# Side-chain replacements in a minibinder against MazF

The target is the probable endoribonuclease MazF from Mycolicibacterium smegmatis.

Target sequence: MRRGDIYTAAARGAYTGKPRPVLIIQDDRFDATASVTVVPFTTSDTDAPLLRIRIEPTPATGLSTVSSLMIDKVTTVPRSSLTHRVGRLAETDMVRTDRALLVFLGIAG

Starting binder sequence: GKRERWRRRLLANFRLYRAQAAAAGATDEELEALADIFRQELRSGKRRGLEDYDDDQIEGVAQFFYGYYLREMERARREAARRQ

In silico complex, binder last:
Amino acid sequence: MRRGDIYTAAARGAYTGKPRPVLIIQDDRFDATASVTVVPFTTSDTDAPLLRIRIEPTPATGLSTVSSLMIDKVTTVPRSSLTHRVGRLAETDMVRTDRALLVFLGIAG
Amino acid sequence: GKRERWRRRLLANFRLYRAQAAAAGATDEELEALADIFRQELRSGKRRGLEDYDDDQIEGVAQFFYGYYLREMERARREAARRQ
Repeated sequence: MRRGDIYTAAARGAYTGKPRPVLIIQDDRFDATASVTVVPFTTSDTDAPLLRIRIEPTPATGLSTVSSLMIDKVTTVPRSSLTHRVGRLAETDMVRTDRALLVFLGIAG
Repeated sequence: GKRERWRRRLLANFRLYRAQAAAAGATDEELEALADIFRQELRSGKRRGLEDYDDDQIEGVAQFFYGYYLREMERARREAARRQ
């Protein structure tokens, strides 16, 4: 499990009412923590386009349909809830994700 | 209130991830710089609605913050070393 991997997460809590893909964004140096920081994907169209990053379904990502990262739903999950690695996000999309999180959280301001 | 809970949780996570960053090799200078940036961002978090985040989301914000800035400091360190 490394930063940039895409996993299927078991359903738990308000953010994962059903199983869904999540992007691992936790720094690889924080590898001994019981939980891991993730950004979940959704297939739903929403009215919050600045909080969504569209990702195409490719063999590299392992996504079965066009999905969007939900930037405002960044959270931690138990490592045990991450069941299956389905792919990996391209580095350019990892940069887009970092930038979106910085803007949303007010860190770059 | 919600603001005090949110700030208290962020400070607790700040201490946890600060210790993990130190164990991963962050210098005292880097840790102080992170602390200054974190204090500045604590104020701005309110305008993003972060006060309504649950504990797992607050932990995720703190982890993202430390991870991002550690990687930026590492890049700057490697860049400076290459120029020498």

All structures and outcomes here are computed predictions, and none has been measured in a laboratory.

1. What comes of replacing R to Q at position 48, where the binder's arginine has no steady contact with the target? The variant ranks about level with the start, which remains the working design. Q48 only grazes target F104, so the replacement probably has little to gain or lose.

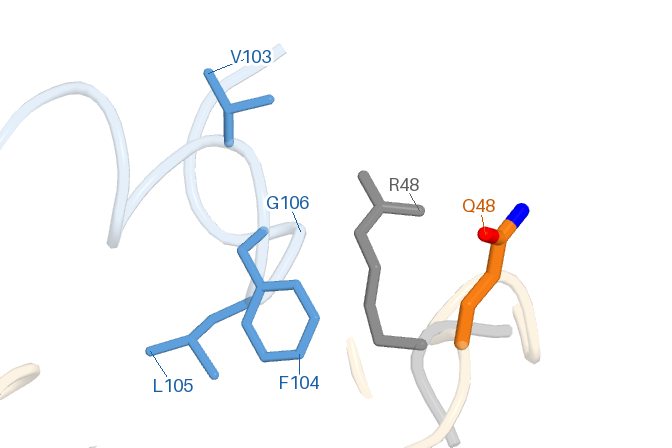
R to Q at position 48 near target V103 to G106, with the old side chain gray, the new one orange and target residues blue. The close-ups each come from a single predicted structure, whose polar contacts are dashed; only those that persist from model to model count as bonds in the text.

2. Binder E41 rests against target I107, while binder D56 forms a salt bridge with target R12 and backbone hydrogen bonds with target T76. How do E to I at position 41 and D to N at position 56 fare together? The variant ranks far higher and becomes the working design. I41 just brushes I107, N56 keeps the backbone bonds without the salt bridge, and binder F65 gains contact with target L102 and L105. Removing a charge beside hydrophobic I107 may help, but neither replacement can be credited alone.

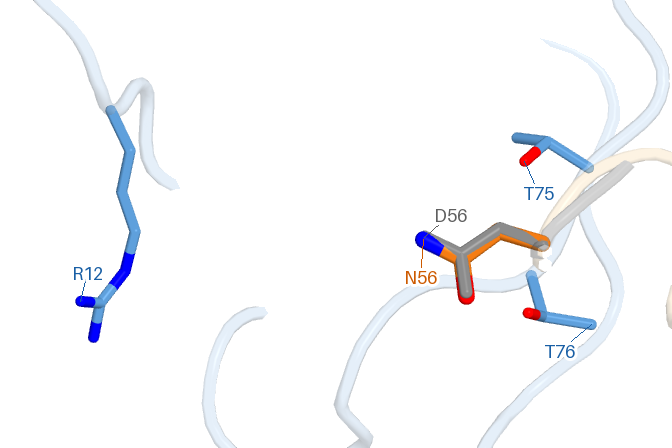
D to N at position 56, with target R12, T75 and T76.

3. What follows from A to G at position 26, a loop site with no steady target contact, plus R to D at position 48, where arginine skims target V103 and F104? The pair underperforms badly in silico and is dropped. No reliable bound arrangement is predicted, so contacts cannot explain the result. A more flexible loop or an acid near the target's hydrophobic residues could be responsible.

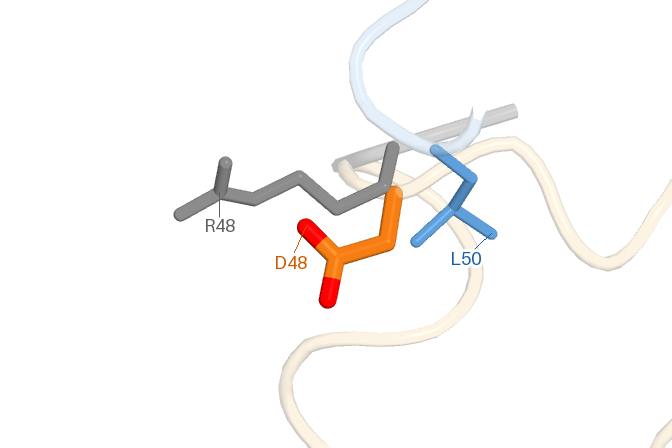
R to D at position 48, with target L50 and the old binder overlaid on the new pose.

4. Binder Q40 lies against target I107, and binder Q63 hydrogen bonds to target T37. What is the effect of Q to K at position 40 with Q to N at position 63? The modelled interaction gets stronger, and both replacements are kept. K40 still meets I107, while N63 retains the T37 bond and also touches target F30. The shorter amide may fit more snugly, though its share of the gain is unknown.

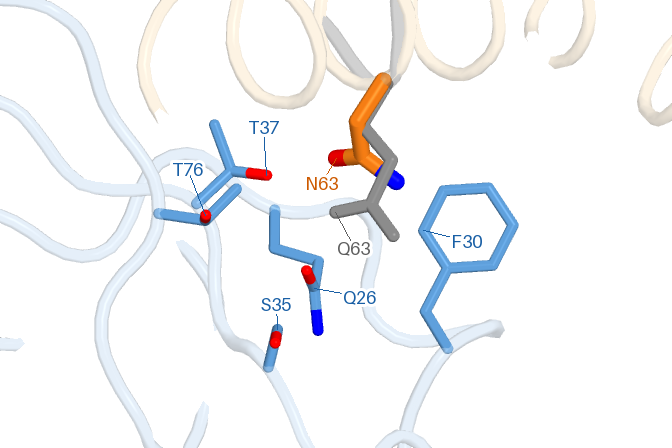
Q to N at position 63, with target Q26, F30, S35, T37 and T76.

5. In the binder's second helix, S44 hydrogen bonds to the backbone of target L105. How does S to R at position 44 compare? It outperforms the working design in silico and is carried forward. R44 bonds to the backbone of target G106 instead and lies against that residue. Arginine's length probably lets it offer both a hydrogen bond donor and a packing surface to this loop.

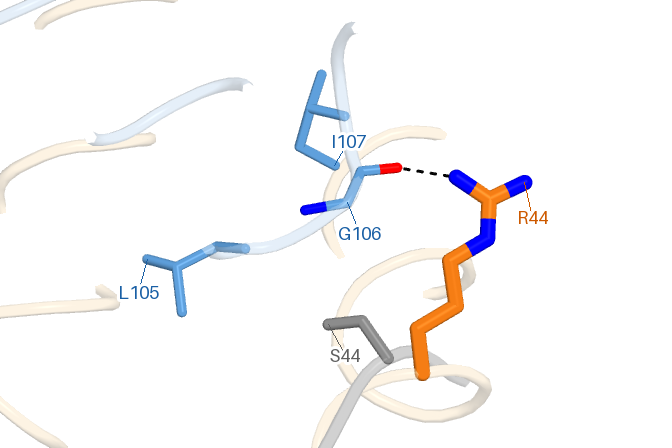
S to R at position 44, beside target L105, G106 and I107.

6. Binder R48 now touches target F104 and bonds to its backbone, while binder L50 sits against target L105. What happens with R to M at position 48 and L to E at position 50? The variant ranks lower and is set aside. M48 keeps the F104 contact without the hydrogen bond, and E50 scarcely reaches F104 or L105. The cost may come from the lost bond, from putting a carboxylate beside hydrophobic side chains, or from both.

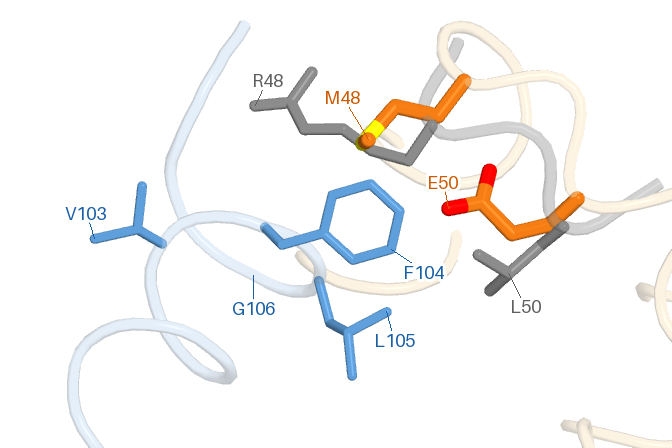
R to M at position 48 and L to E at position 50, with target V103 to G106.

7. On the binder's third helix, E59 hydrogen bonds to target T76 and Y66 leans on target F30. Where does a variant with E to H at position 59 and Y to M at position 66 rank? It ranks far lower, so the working design stands. Both new side chains touch the same partners, but H59 makes no hydrogen bond to T76, and binder R48 loses its bond to target F104. Those losses, or the missing aromatic ring beside F30, may account for the drop.

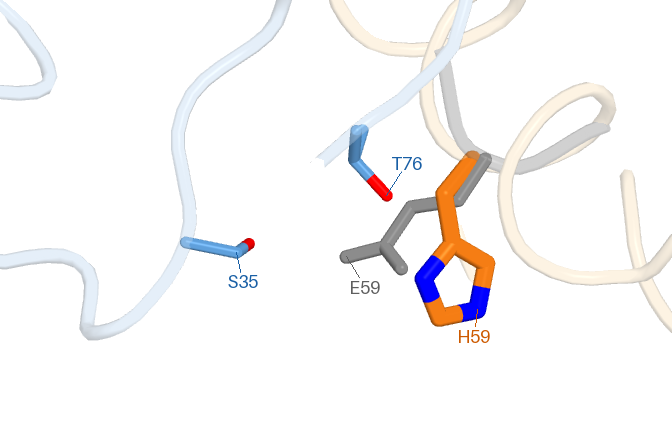
E to H at position 59, with target S35 and T76.

8. Binder Q57 lightly brushes target residues D72 to T75, and binder F64 nestles among target I25, D98, L101 and L102. What do Q to N at position 57 and F to V at position 64 do? The modelled interaction gets weaker, and neither is kept. N57 gains a hydrogen bond to the backbone of target V74, but V64 reaches only target L101 and L105. Valine probably underfills the largely hydrophobic pocket, although this pair does not isolate its effect.

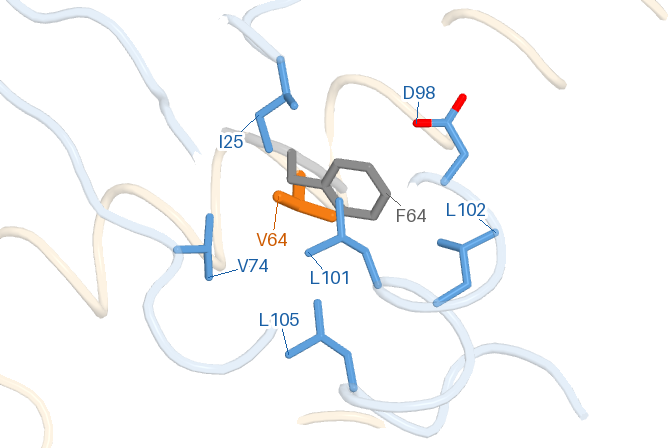
F to V at position 64, among target I25, V74, D98, L101, L102 and L105.

9. Binder F65 presses against target L102, L105 and I107. What results from F to A at position 65? This variant ranks higher and becomes the working design. A65 hardly touches I107, but binder F64 now reaches L105 and binder Y68 reaches I107. Removing the ring may let these neighbours settle against the target, which suggests that a side chain can make contacts and still be in the way.

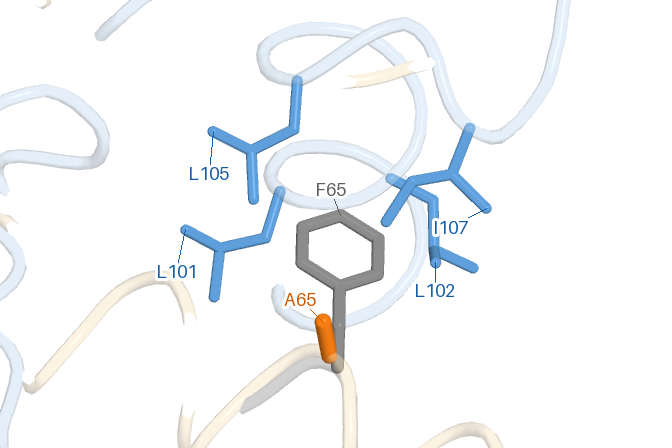
F to A at position 65, with target L101, L102, L105 and I107.

10. Binder Q57 still makes only glancing contact with the target loop from D72 to T75. How does Q to W at position 57 fare? It underperforms in silico, and glutamine stays. W57 lies against target V74 and F104, while binder R48 and L50 both lose their hold on F104. The bulky indole seems to gain its contacts by displacing existing ones.

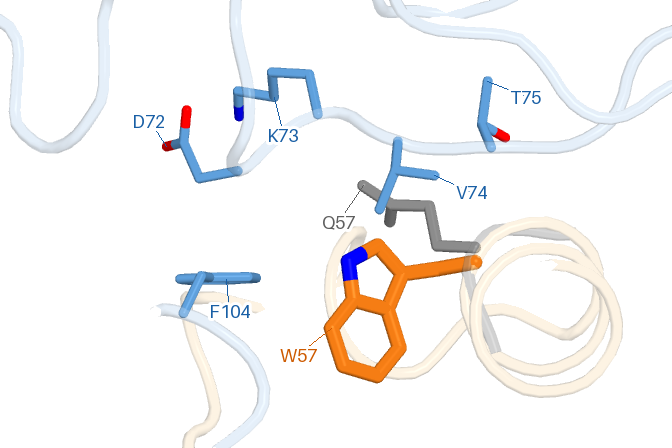
Q to W at position 57, with target D72 to T75 and F104.

11. What about V to F at position 61, where the binder's valine touches target L105? The ranking is essentially unchanged, and the working design keeps valine. F61 adds contacts with target V74 and F104, while binder L50 loses contact with F104. There appears to be room for a ring, but the gains and losses may cancel.

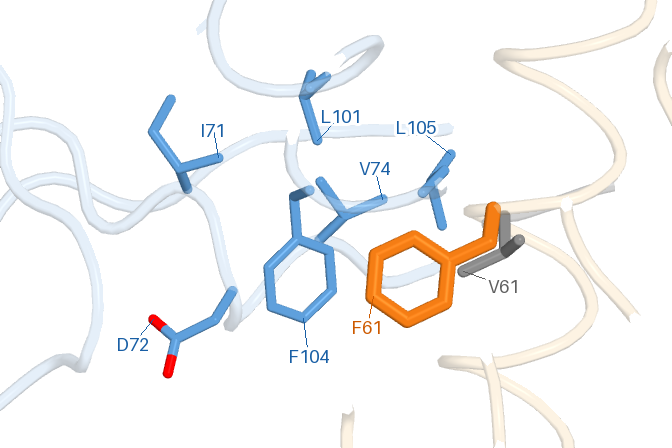
V to F at position 61, with target I71, D72, V74, L101, F104 and L105.

12. Binder G60 sits at the edge of contact with target T37, V74, T75 and T76. Binder R71 forms a salt bridge with target D27 and lies against the like-charged target R3. What is the result of G to T at position 60 with R to D at position 71? The modelled interaction gets much weaker, and the variant is discarded. The binder has no dependable placement from which to read contacts. Branched threonine may crowd the target's strands, or aspartate may repel D27.

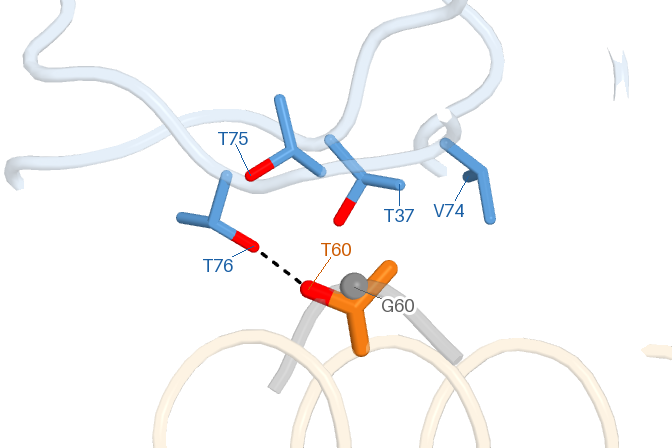
G to T at position 60, with target T37, V74, T75 and T76.

13. With binder K40 resting on target I107 and binder G60 skimming target T37 and V74 to T76, how do K to F at position 40 and G to N at position 60 perform? They rank far below the working design and are not kept. Again the prediction finds no trustworthy bound arrangement. This variant and the previous one both enlarge position 60, which points to limited space there, but each carries a second replacement that could be to blame.

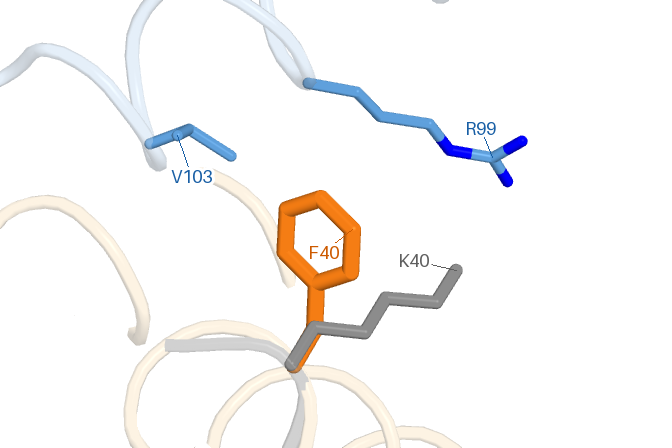
K to F at position 40, with target R99 and V103 and the old binder overlaid on the new pose.

14. Binder F64 now contacts target I25, D98, L101, L102 and L105. What does F to L at position 64 do on its own? The variant ranks lower, so phenylalanine remains. L64 keeps I25, L101 and L105 and adds target V74, but loses D98 and L102. Together with the valine variant, this suggests that the pocket needs the ring's size and shape as well as its hydrophobicity.

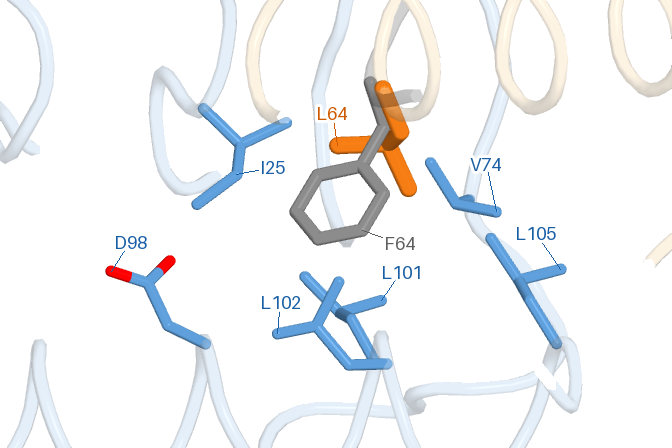
F to L at position 64, among target I25, V74, D98, L101, L102 and L105.

15. How does G to S at position 60 turn out, given glycine's faint contact with target T37 and V74 to T76? The modelled interaction stays about the same, and glycine is retained. S60 fits against T37, V74 and T75 and hydrogen bonds to the target from V74 to T76, while binder N56 loses its backbone-to-backbone bond with T76. Serine appears small enough for the site, with its new bonds perhaps offset by that loss.

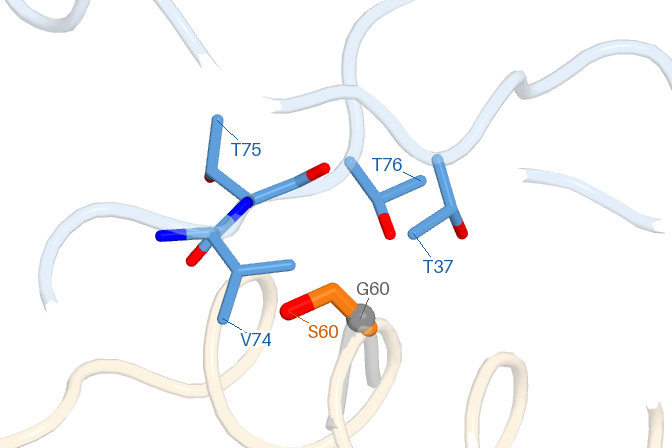
G to S at position 60, with target T37, V74, T75 and T76.

16. Binder N56 holds target T76 through backbone hydrogen bonds. What changes with N to S at position 56? The variant performs on a par with the working design in silico and is not adopted. S56 preserves those bonds and adds one from its backbone to target T75. Because the main chain makes these contacts, the choice between two small neutral side chains probably matters little.

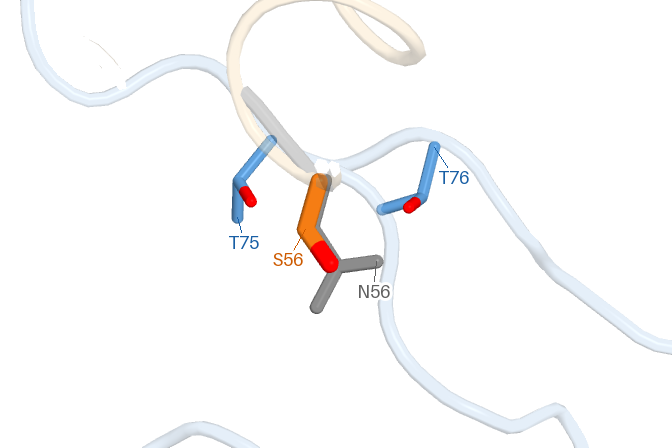
N to S at position 56, beside target T75 and T76.

17. Binder I37 touches target I107, and binder Y68 spans target L102 and I107. Where do I to M at position 37 and Y to W at position 68 leave the design? It ranks about the same, so neither is carried forward. M37 still meets I107, while W68 keeps L102 and trades I107 for target D98. Broadly similar packing may explain the level result.

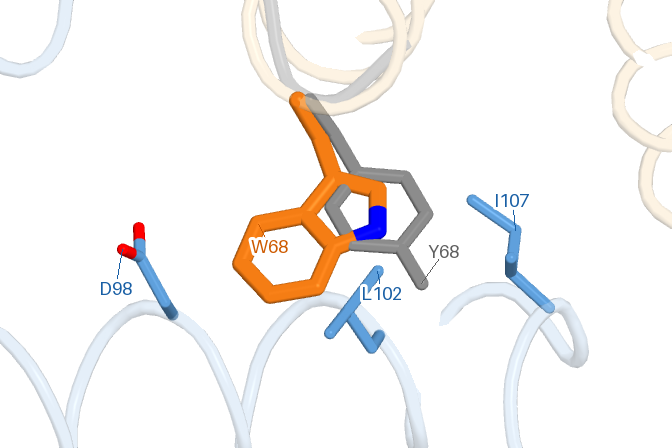
Y to W at position 68, with target D98, L102 and I107.

The best design overall is the working design from variant 9, which ranks far higher than the start and has a confidently predicted interface. It carries Q to K at position 40, E to I at position 41, S to R at position 44, D to N at position 56, Q to N at position 63 and F to A at position 65.

Final binder sequence: GKRERWRRRLLANFRLYRAQAAAAGATDEELEALADIFRKILRRGKRRGLEDYDDNQIEGVANFAYGYYLREMERARREAARRQ

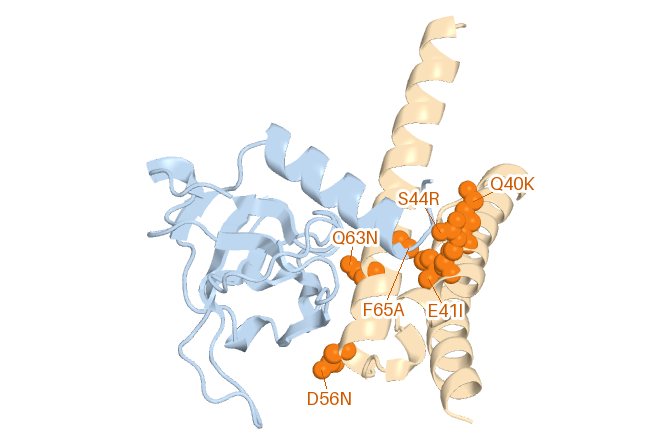
The final complex, with the target pale blue, the binder pale orange and side chains that differ from the start shown as orange spheres.

The predictions favor a binder that covers the target's hydrophobic stretch from L101 to I107. Binder F64 is central, with phenylalanine preferred over smaller aliphatic side chains. Around it, the favored binder has hydrophobic residues at 37, 41, 50 and 61, an aromatic ring at 68 and a small alanine at 65. Its K40, R44 and R48 reach target I107, G106 and F104 respectively, and arginine outranks serine at 44.

Along the target's strands, the predictions favor a small neutral residue at binder position 56, glycine or serine at 60, and hydrogen bonds from binder E59 and N63 to target T76 and T37. Binder Y66 covers target F30, while binder R71 and E74 pair with target D27 and R29.

They argue against tryptophan at binder position 57, leucine at 64 and phenylalanine at 65. Acids at 48, 50 or 71, threonine or asparagine at 60, and histidine at 59 with methionine at 66 also look best avoided, though that evidence comes only from paired replacements.